Engineer: We have a nanobody designed against a DUF2141 domain-containing protein from Alphaproteobacteria.

Target: MPPARADTLVVTVRDIRSSEGDIRIALYNSADNFLVDGRTAATQSLSAQEGAVTFVFANLRPGIYAAAAFHDENRSGDFDTNFIGLPREGYGFSNGARALLGPPAFEDASVELVRSSAETDLPMNY

Starting design: QVQLVESGGGLVQAGGSLRLSCAASGSVRSILTMGWYRQAPGKQRELVAAISRDGEIAYADSVKGRFTLSRDNAKNTVYLQMNSLKPEDTAVYYCNVFSFETYWGQGTQVTVSS

Backbone model:
């Protein structure tokens, strides 16, 4: 029996500082997968626009999701890992979850998708 | 694709010192935070010290004044200088790097004998 995948999650990435490059976003569907390389439930990328960009993730199973996004202003994908002189990428999490001294908890970034659709905001921090 | 190389653990008598290091390498986007957590047997992993990309440093209350976190920007490395060690500091210490995704070191054992 195929799993039901009919729900839609809309993520509005806000506070984008420039129209340079791309906004890259990933969804995660559990605490165990959250922010783990290779464990995304879905990914998208759109050209950046100053202010806001809206992502639509269709055909999802009902459940709990968290989103993480970053602003790849240079479209390089990689940056020098040196702390000083690195370009500061914008980043953010759904519900405005914060990464002050480490990654946020999945629960703080969670969005419940149980009634065909849900919406959340993802404010960018530079 | 990020590799973390930890070193510096071991056995030391109470009152002694150890210096942990963690070097990050590989394909890493901007590092948002870097630091150390520790886990004693039967306990949850807890933050020891971390530094943000803005250079803000936080310490667990239990280590303030005894441990110092520092970084070497040229080597993408953080150090944890642990002074005045106590038996309750005994734990596995894990390097943590957050760079949009979370990376953990394998852990290094620190044992403080009385």
């Amino acid at each position: 029996m195929p799993p039901a995948r009919a729900d839609t999650l809309v993520v509005t990435v806000r506070d984008i500082r420039s129209s340079e490059g791309d906004i890259r976003i990933a969804l995660y569907n559990s605490a165990d997968n959250f922010l783990v390389d290779g464990r995304t439930a879905a990914t998208q990328s759109l050209s950046a626009q100053e202010g806001a960009v809206t992502f639509v993730f269709a055909n999802l199973r009902p459940g709990i999701y968290a989103a993480a996004a970053f602003h790849d202003e240079n479209r390089s994908g990689d940056f020098d890992t040196n702390f000083i002189g690195l370009p500061r990428e914008g980043y953010g999490f759904s519900n405005g979850a914060r990464a002050l001294l480490g990654p946020p908890a999945f629960e703080d970034a969670s969005v419940e998708l149980v009634r065909s659709s849900a919406e959340t905001d993802l404010p960018m921090n530079y | 694709q990020v590799q973390l190389v930890e070193s510096g653990g071991g056995l030391v008598q109470a009152g002694g010192s150890l210096r942990l290091s963690c070097a990050a390498s590989g394909s890493v986007r901007s590092i948002l935070t870097m630091g150390w957590y520790r886990q004693a047997p039967g306990k949850q992993r807890e933050l020891v010290a971390a530094i943000s990309r803005d250079g803000e440093i936080a310490y667990a209350d239990s280590v303030k004044g005894r441990f110092t976190l520092s970084r070497d920007n040229a080597k993408n490395t953080v150090y944890l200088q642990m002074n005045s060690l106590k038996p309750e500091d005994t734990a596995v210490y894990y390097c943590n790097v957050f760079s949009f995704e979370t990376y953990w070191g394998q852990g290094t054992q620190v044992t403080v004998s009385s």

How does it sit?

Analyst: The structures and binding effects here are all computed, not measured. Numbering runs sequentially along each chain, without an antibody scheme.

In the binder's CDR3, Phe98 lies against a hydrophobic patch that includes target Leu35, Phe93 and Pro103. Phe100 meets target Phe70, and Thr102 forms a backbone-to-backbone hydrogen bond with target Leu35. In CDR2, Arg53 rests on target Arg88 and Tyr91, while Asp54 makes a salt bridge with that arginine. CDR1 touches target Phe83, Tyr91 and Leu101.

Engineer: What does V28I/T33S do in CDR1?

Analyst: Predicted affinity is about the same, so the starting design remains the baseline. Val28 only grazes target Asp78 and Thr81, whereas Ile28 rests on target Phe79. The smaller Ser33 gives up most of threonine's contact with target Leu101 and Gly102. The effects may cancel, or both may be small.

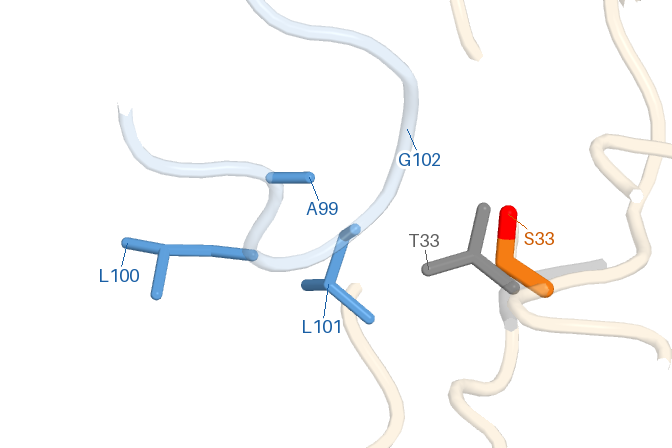
T33S, with the old side chain gray, the new one orange, and target residues including Leu101 and Gly102 blue. These views use one predicted model apiece and draw its polar contacts as dashes; a bond that most other predictions lack is treated as absent in the text.

Engineer: And S30G, in the same loop?

Analyst: It ranks level with the baseline and is not kept. Ser30 skims target Pro87 and Glu89, and glycine skims target Phe79. Binder Ser27 gains a hydrogen bond to target Asp78, with no evident benefit.

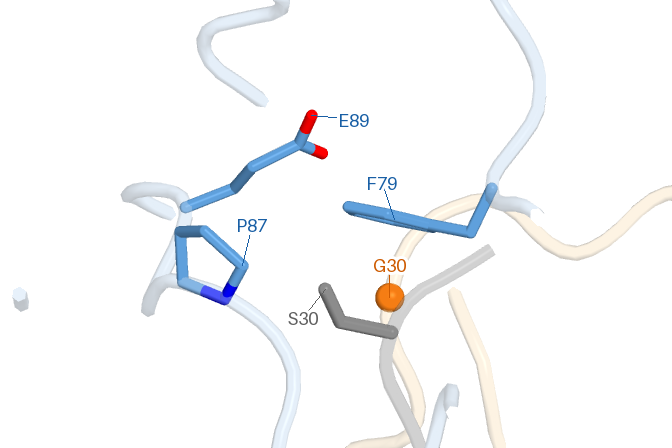
S30G beside target Phe79, Pro87 and Glu89.

Engineer: What about R53Q in CDR2?

Analyst: It is predicted to bind more weakly, so Arg53 stays. Glutamine still touches target Arg88 and removes the clash of like charges, but loses the packing on target Tyr91 and the hydrogen bond to target Glu89's backbone. Those contacts seem to outweigh both the repulsion and some new packing elsewhere on target Phe79.

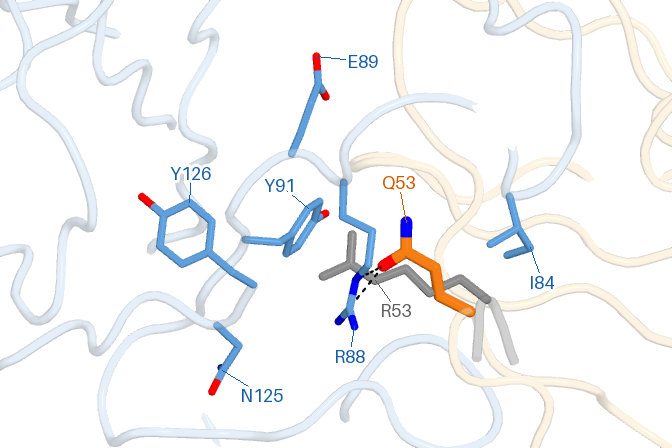
R53Q with target Arg88, Glu89 and Tyr91.

Engineer: How does R29A/R53Y fare?

Analyst: It ranks far lower and is dropped. In the baseline, CDR1's Arg29 lies on target Phe70, near target Arg24, and Arg53 reaches target Arg88, Glu89 and Tyr91. The mutant cannot be placed reliably, so its contacts are unknown, and the loss cannot be divided between the mutations.

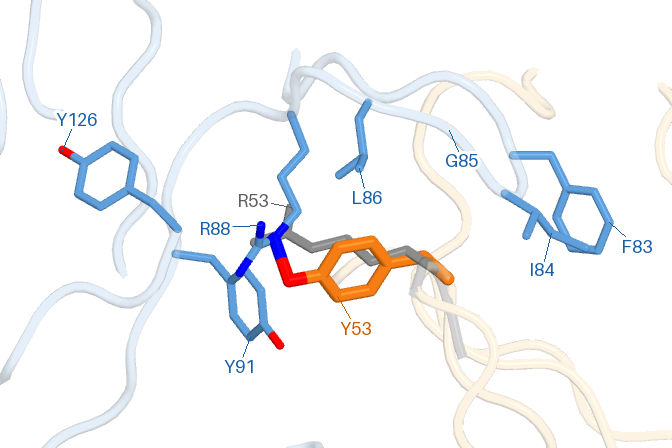
R53Y with target Phe83, Arg88 and Tyr91.

Engineer: What happens with F98W/T102V in CDR3?

Analyst: This design is predicted to bind more tightly and becomes the baseline. Trp98 retains target Phe93, Gly102 and Pro103 and reaches target Tyr91, while letting go of target Leu35, Ala99 and Pro104. Val102 preserves the backbone hydrogen bond to Leu35 and also packs against it. Binder Thr33 loses target Gly102. A broader ring and a methyl in place of a hydroxyl plausibly suit this hydrophobic patch, though neither can be credited alone.

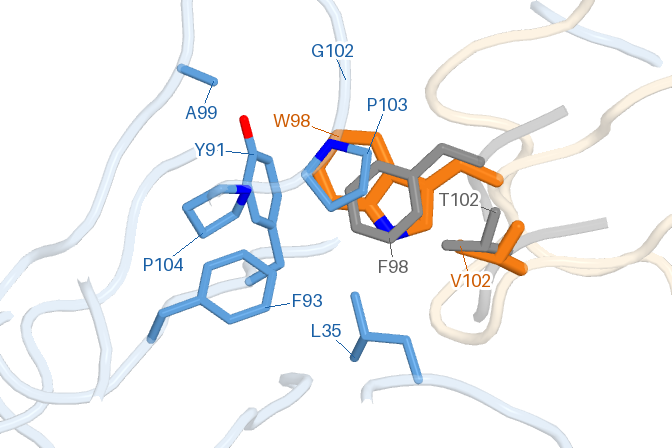
F98W/T102V among target Leu35, Tyr91, Phe93 and Pro103.

Engineer: And M34V/A50W, across CDR1 and CDR2?

Analyst: Predicted affinity is lower, and the baseline stands. Val34 touches target Phe83 as methionine does. Trp50 presses on target Leu101, which alanine hardly reaches, but binder Thr33 loses that same leucine. The bulky ring may displace a useful contact, or valine may fit less well.

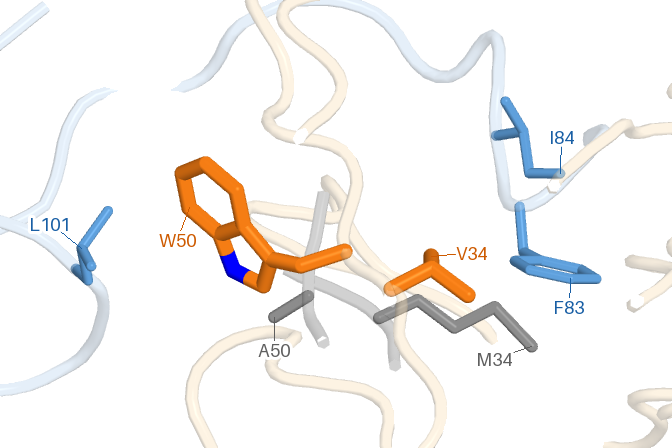
M34V/A50W with target Phe83, Ile84 and Leu101.

Engineer: What does V102I do?

Analyst: The ranking is essentially unchanged, so valine stays. Isoleucine holds the same hydrogen bond and packing with target Leu35 and extends to target Pro103. The extra carbon apparently fits but adds little.

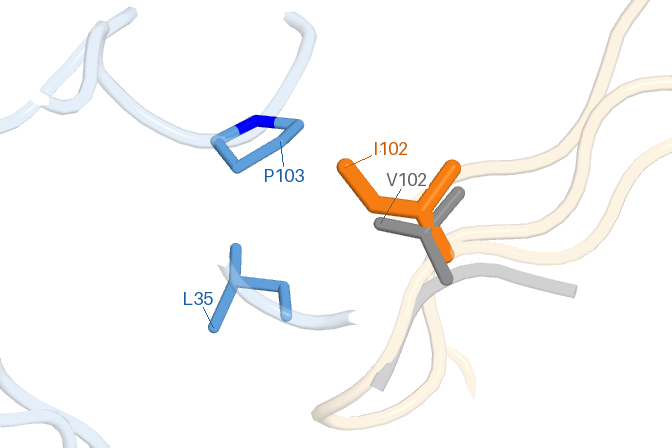
V102I beside target Leu35 and Pro103.

Engineer: How about D54A/E101D, in CDR2 and CDR3?

Analyst: It is predicted to bind far more weakly and is discarded. Alanine cannot make Asp54's salt bridge with target Arg88, and aspartate shortens a side chain that lies against target Leu35 and Asp37. Losing the bridge is a plausible cause, but there is no dependable model of this complex, and either mutation could contribute.

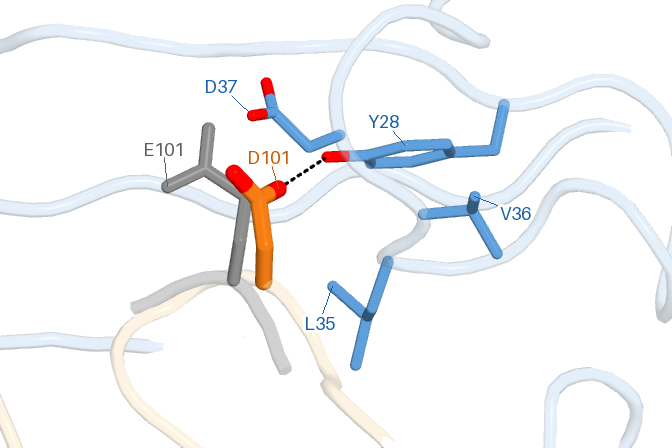
E101D with target Tyr28, Leu35, Val36 and Asp37.

Engineer: And S30G/W98R?

Analyst: That trial ranks far below the baseline, which stays. Ser30 touches target Glu89 beforehand, and Trp98 covers target Tyr91, Phe93 and Pro103; afterwards, the binder's placement is uncertain. Since S30G alone is neutral in the starting design, the likelier cause is putting a charge where an aromatic ring meets a hydrophobic surface.

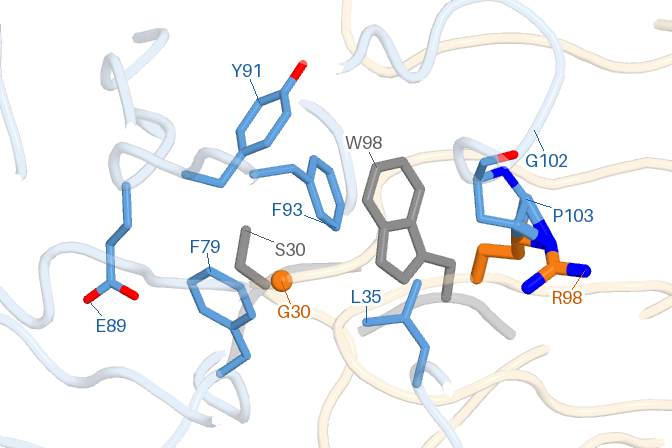
S30G/W98R with target Glu89, Tyr91, Phe93 and Pro103.

Engineer: What does V102L give?

Analyst: Similar predicted affinity, so it is not adopted. Like isoleucine, leucine keeps valine's contacts with target Leu35 and adds target Pro103. The position seems to accept several aliphatic shapes, consistent with a hydrogen bond that uses only the backbone.

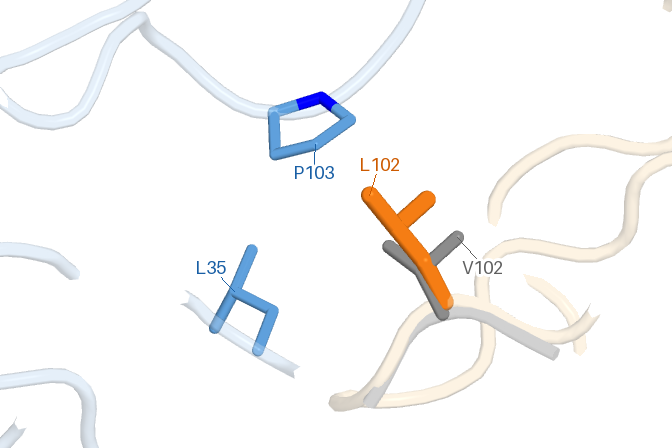
V102L beside target Leu35 and Pro103.

Engineer: What about S30H/E56F, in CDR1 and CDR2?

Analyst: It ranks about equally, and neither mutation is kept. His30 adds a hydrogen bond to target Glu89, which serine already touches. Phe56, like the glutamate it replaces, only brushes target Leu101. Binder Met34 loses target Phe83, perhaps offsetting the new bond.

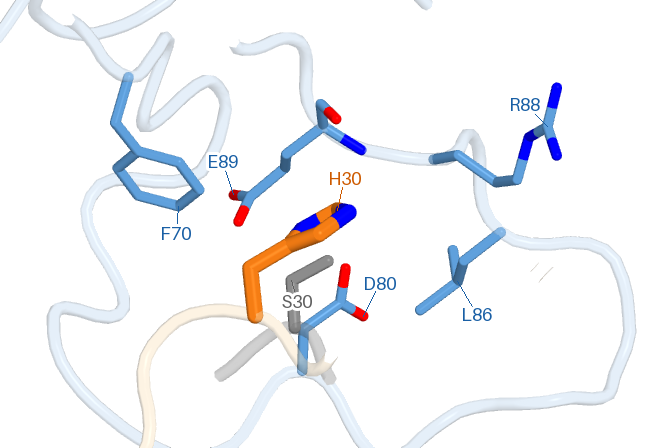
S30H with target Phe70, Arg88 and Glu89.

Engineer: How does I31L/L32F do in CDR1?

Analyst: It is predicted to bind more weakly and is set aside. Ile31 packs against target Phe83, whereas Leu31 merely grazes target Leu86, and binder Met34 loses Phe83 too. Phe32 meets target Tyr91 as leucine does. Reduced packing may contribute, but the previous trial tolerates losing the Met34 contact, and the bulkier Phe32 could also matter.

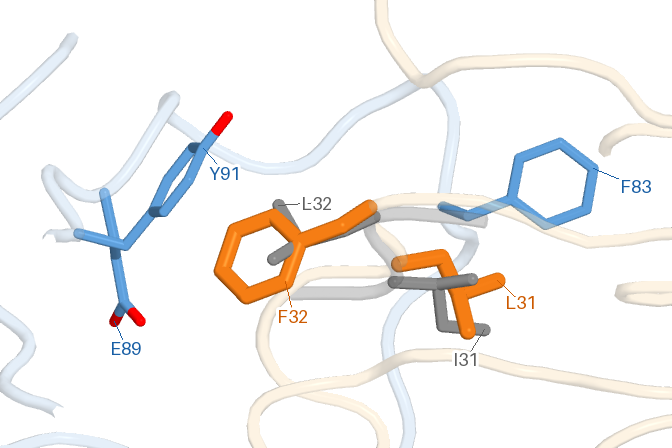
I31L/L32F with target Phe83, Glu89 and Tyr91.

Engineer: And S30T?

Analyst: Predicted affinity hardly moves, so serine stays. Threonine exchanges serine's packing on target Glu89 for a backbone hydrogen bond to it. Together with the glycine and histidine results, this suggests a tolerant position.

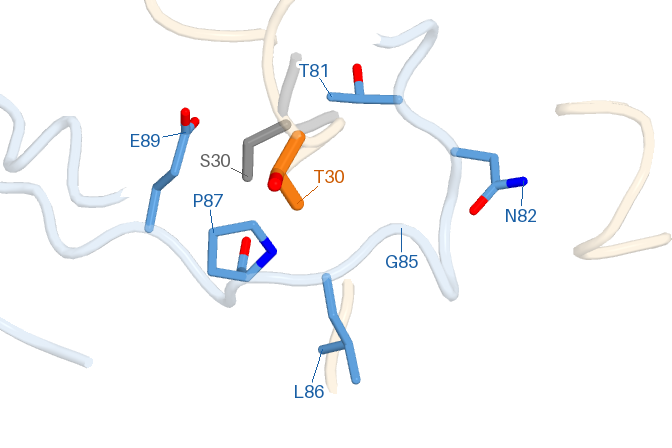
S30T with target Leu86, Pro87 and Glu89.

Engineer: What does R29L do next door?

Analyst: Predicted affinity is far lower, and Arg29 is retained. In this baseline the arginine only just reaches target Glu89, while leucine makes glancing contacts with target Phe79, Ile84 and nearby loop residues. Binder Glu101 also picks up target Val36. These contacts don't explain so large a loss, though a positive charge near the target's acidic residues may matter.

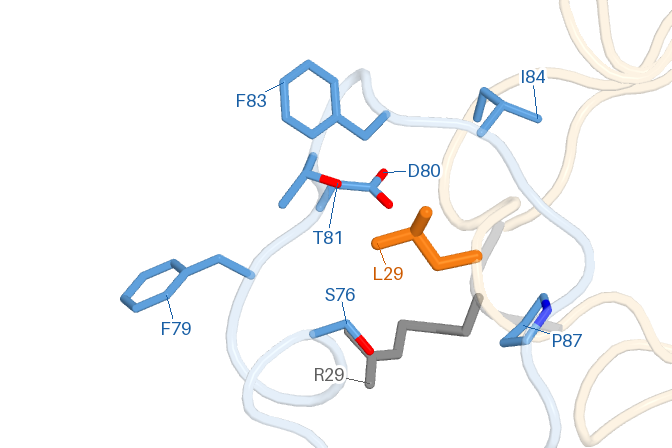
R29L with target Phe79, Asp80, Thr81, Ile84 and Pro87.

Engineer: How about Y103R in CDR3?

Analyst: It ranks lower, so tyrosine stays. Both side chains lie against target Asp37, and arginine adds a salt bridge, so the contacts alone don't account for the result. Possibly the bridge fails to repay the cost of shedding water and losing the ring.

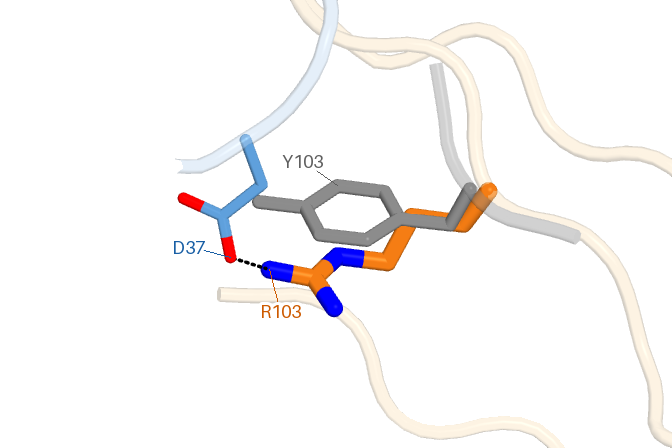
Y103R beside target Asp37.

Engineer: And F100R, in the same loop?

Analyst: Predicted affinity is higher, making this the new baseline. Phe100 packs against target Ala68, Ala69 and Phe70. Arginine gives up the alanines, keeps Phe70, and forms salt bridges with target Asp72 and Glu89. Its long chain probably preserves some packing while its charged tip satisfies the acidic pair, despite the nearby target Arg24.

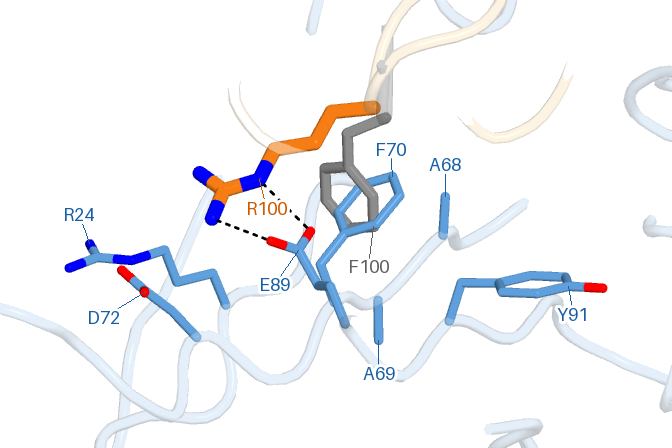
F100R among target Arg24, Phe70, Asp72 and Glu89.

Engineer: What happens with I57V/E101K?

Analyst: It is predicted to bind about as tightly and is not carried forward. Either residue at CDR2 position 57 scarcely reaches target Leu101. Lys101 keeps glutamate's packing on target Leu35 and Asp37 and turns repulsion from Asp37 into a salt bridge. Binder Arg29 gains bonds to target Asp80 and Pro87, while Val102 loses the contact it has in this baseline with target Pro103. Better charge pairing brings no evident net gain.

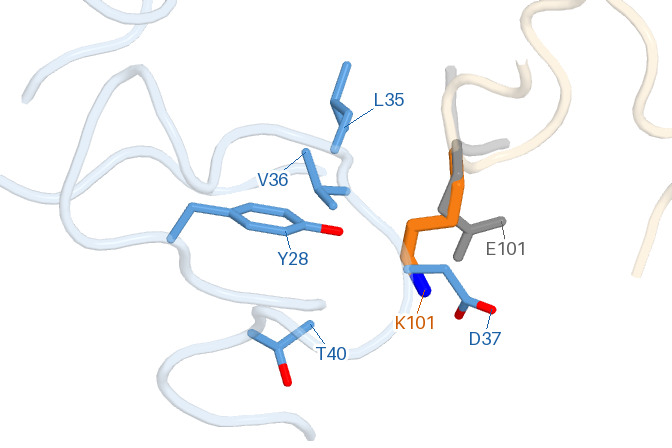
E101K with target Leu35, Val36 and Asp37.

Engineer: And W98Y/R100S in CDR3?

Analyst: It ranks far lower and is rejected. No trustworthy arrangement emerges for the mutant. Tyrosine offers less ring surface than Trp98 to the patch around target Phe93, and serine cannot form Arg100's salt bridges with target Asp72 and Glu89. Either loss, or both, could be responsible.

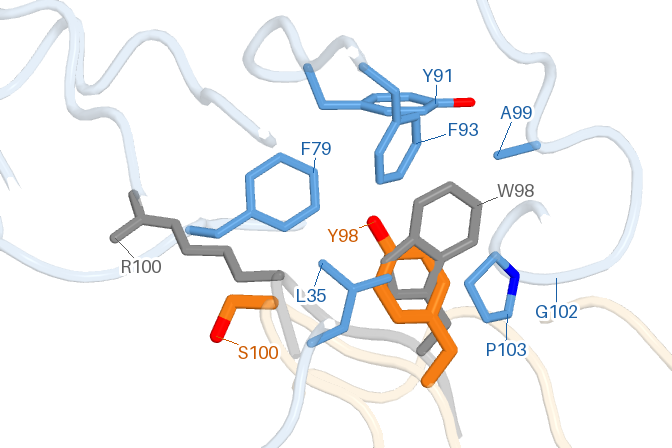
W98Y/R100S with target Tyr91, Phe93, Ala99 and Pro103.

Engineer: Which design is best overall?

Analyst: The one carrying F98W/F100R/T102V. It ranks far higher than the start, and its predicted interface is moderately confident.

Final design: QVQLVESGGGLVQAGGSLRLSCAASGSVRSILTMGWYRQAPGKQRELVAAISRDGEIAYADSVKGRFTLSRDNAKNTVYLQMNSLKPEDTAVYYCNVWSREVYWGQGTQVTVSS

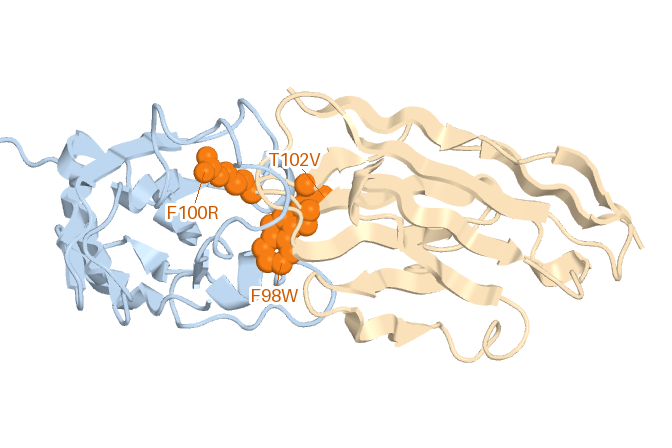
The final complex, with the target pale blue, the binder pale orange, and the F98W/F100R/T102V side chains as orange spheres.

Engineer: So what does this target want from a binder?

Analyst: The predictions favor a CDR3 that serves both a hydrophobic and an acidic patch. That means tryptophan at 98 against target Tyr91, Phe93 and Pro103, and arginine at 100 reaching target Asp72 and Glu89. Position 102 takes valine, isoleucine or leucine, with its backbone bonded to target Leu35.

They also favor keeping binder Arg29, which pairs with target Asp72 in the final model, along with Arg53 on target Tyr91, the binder's Tyr103, and probably Asp54 opposite target Arg88. Binder position 30 is permissive.

The predictions argue against stripping out those arginines or, most likely, placing a charge at 98. M34V/A50W and I31L/L32F are disfavored as pairs. An added salt bridge is not enough by itself: neither design that forms one with target Asp37 has higher predicted affinity.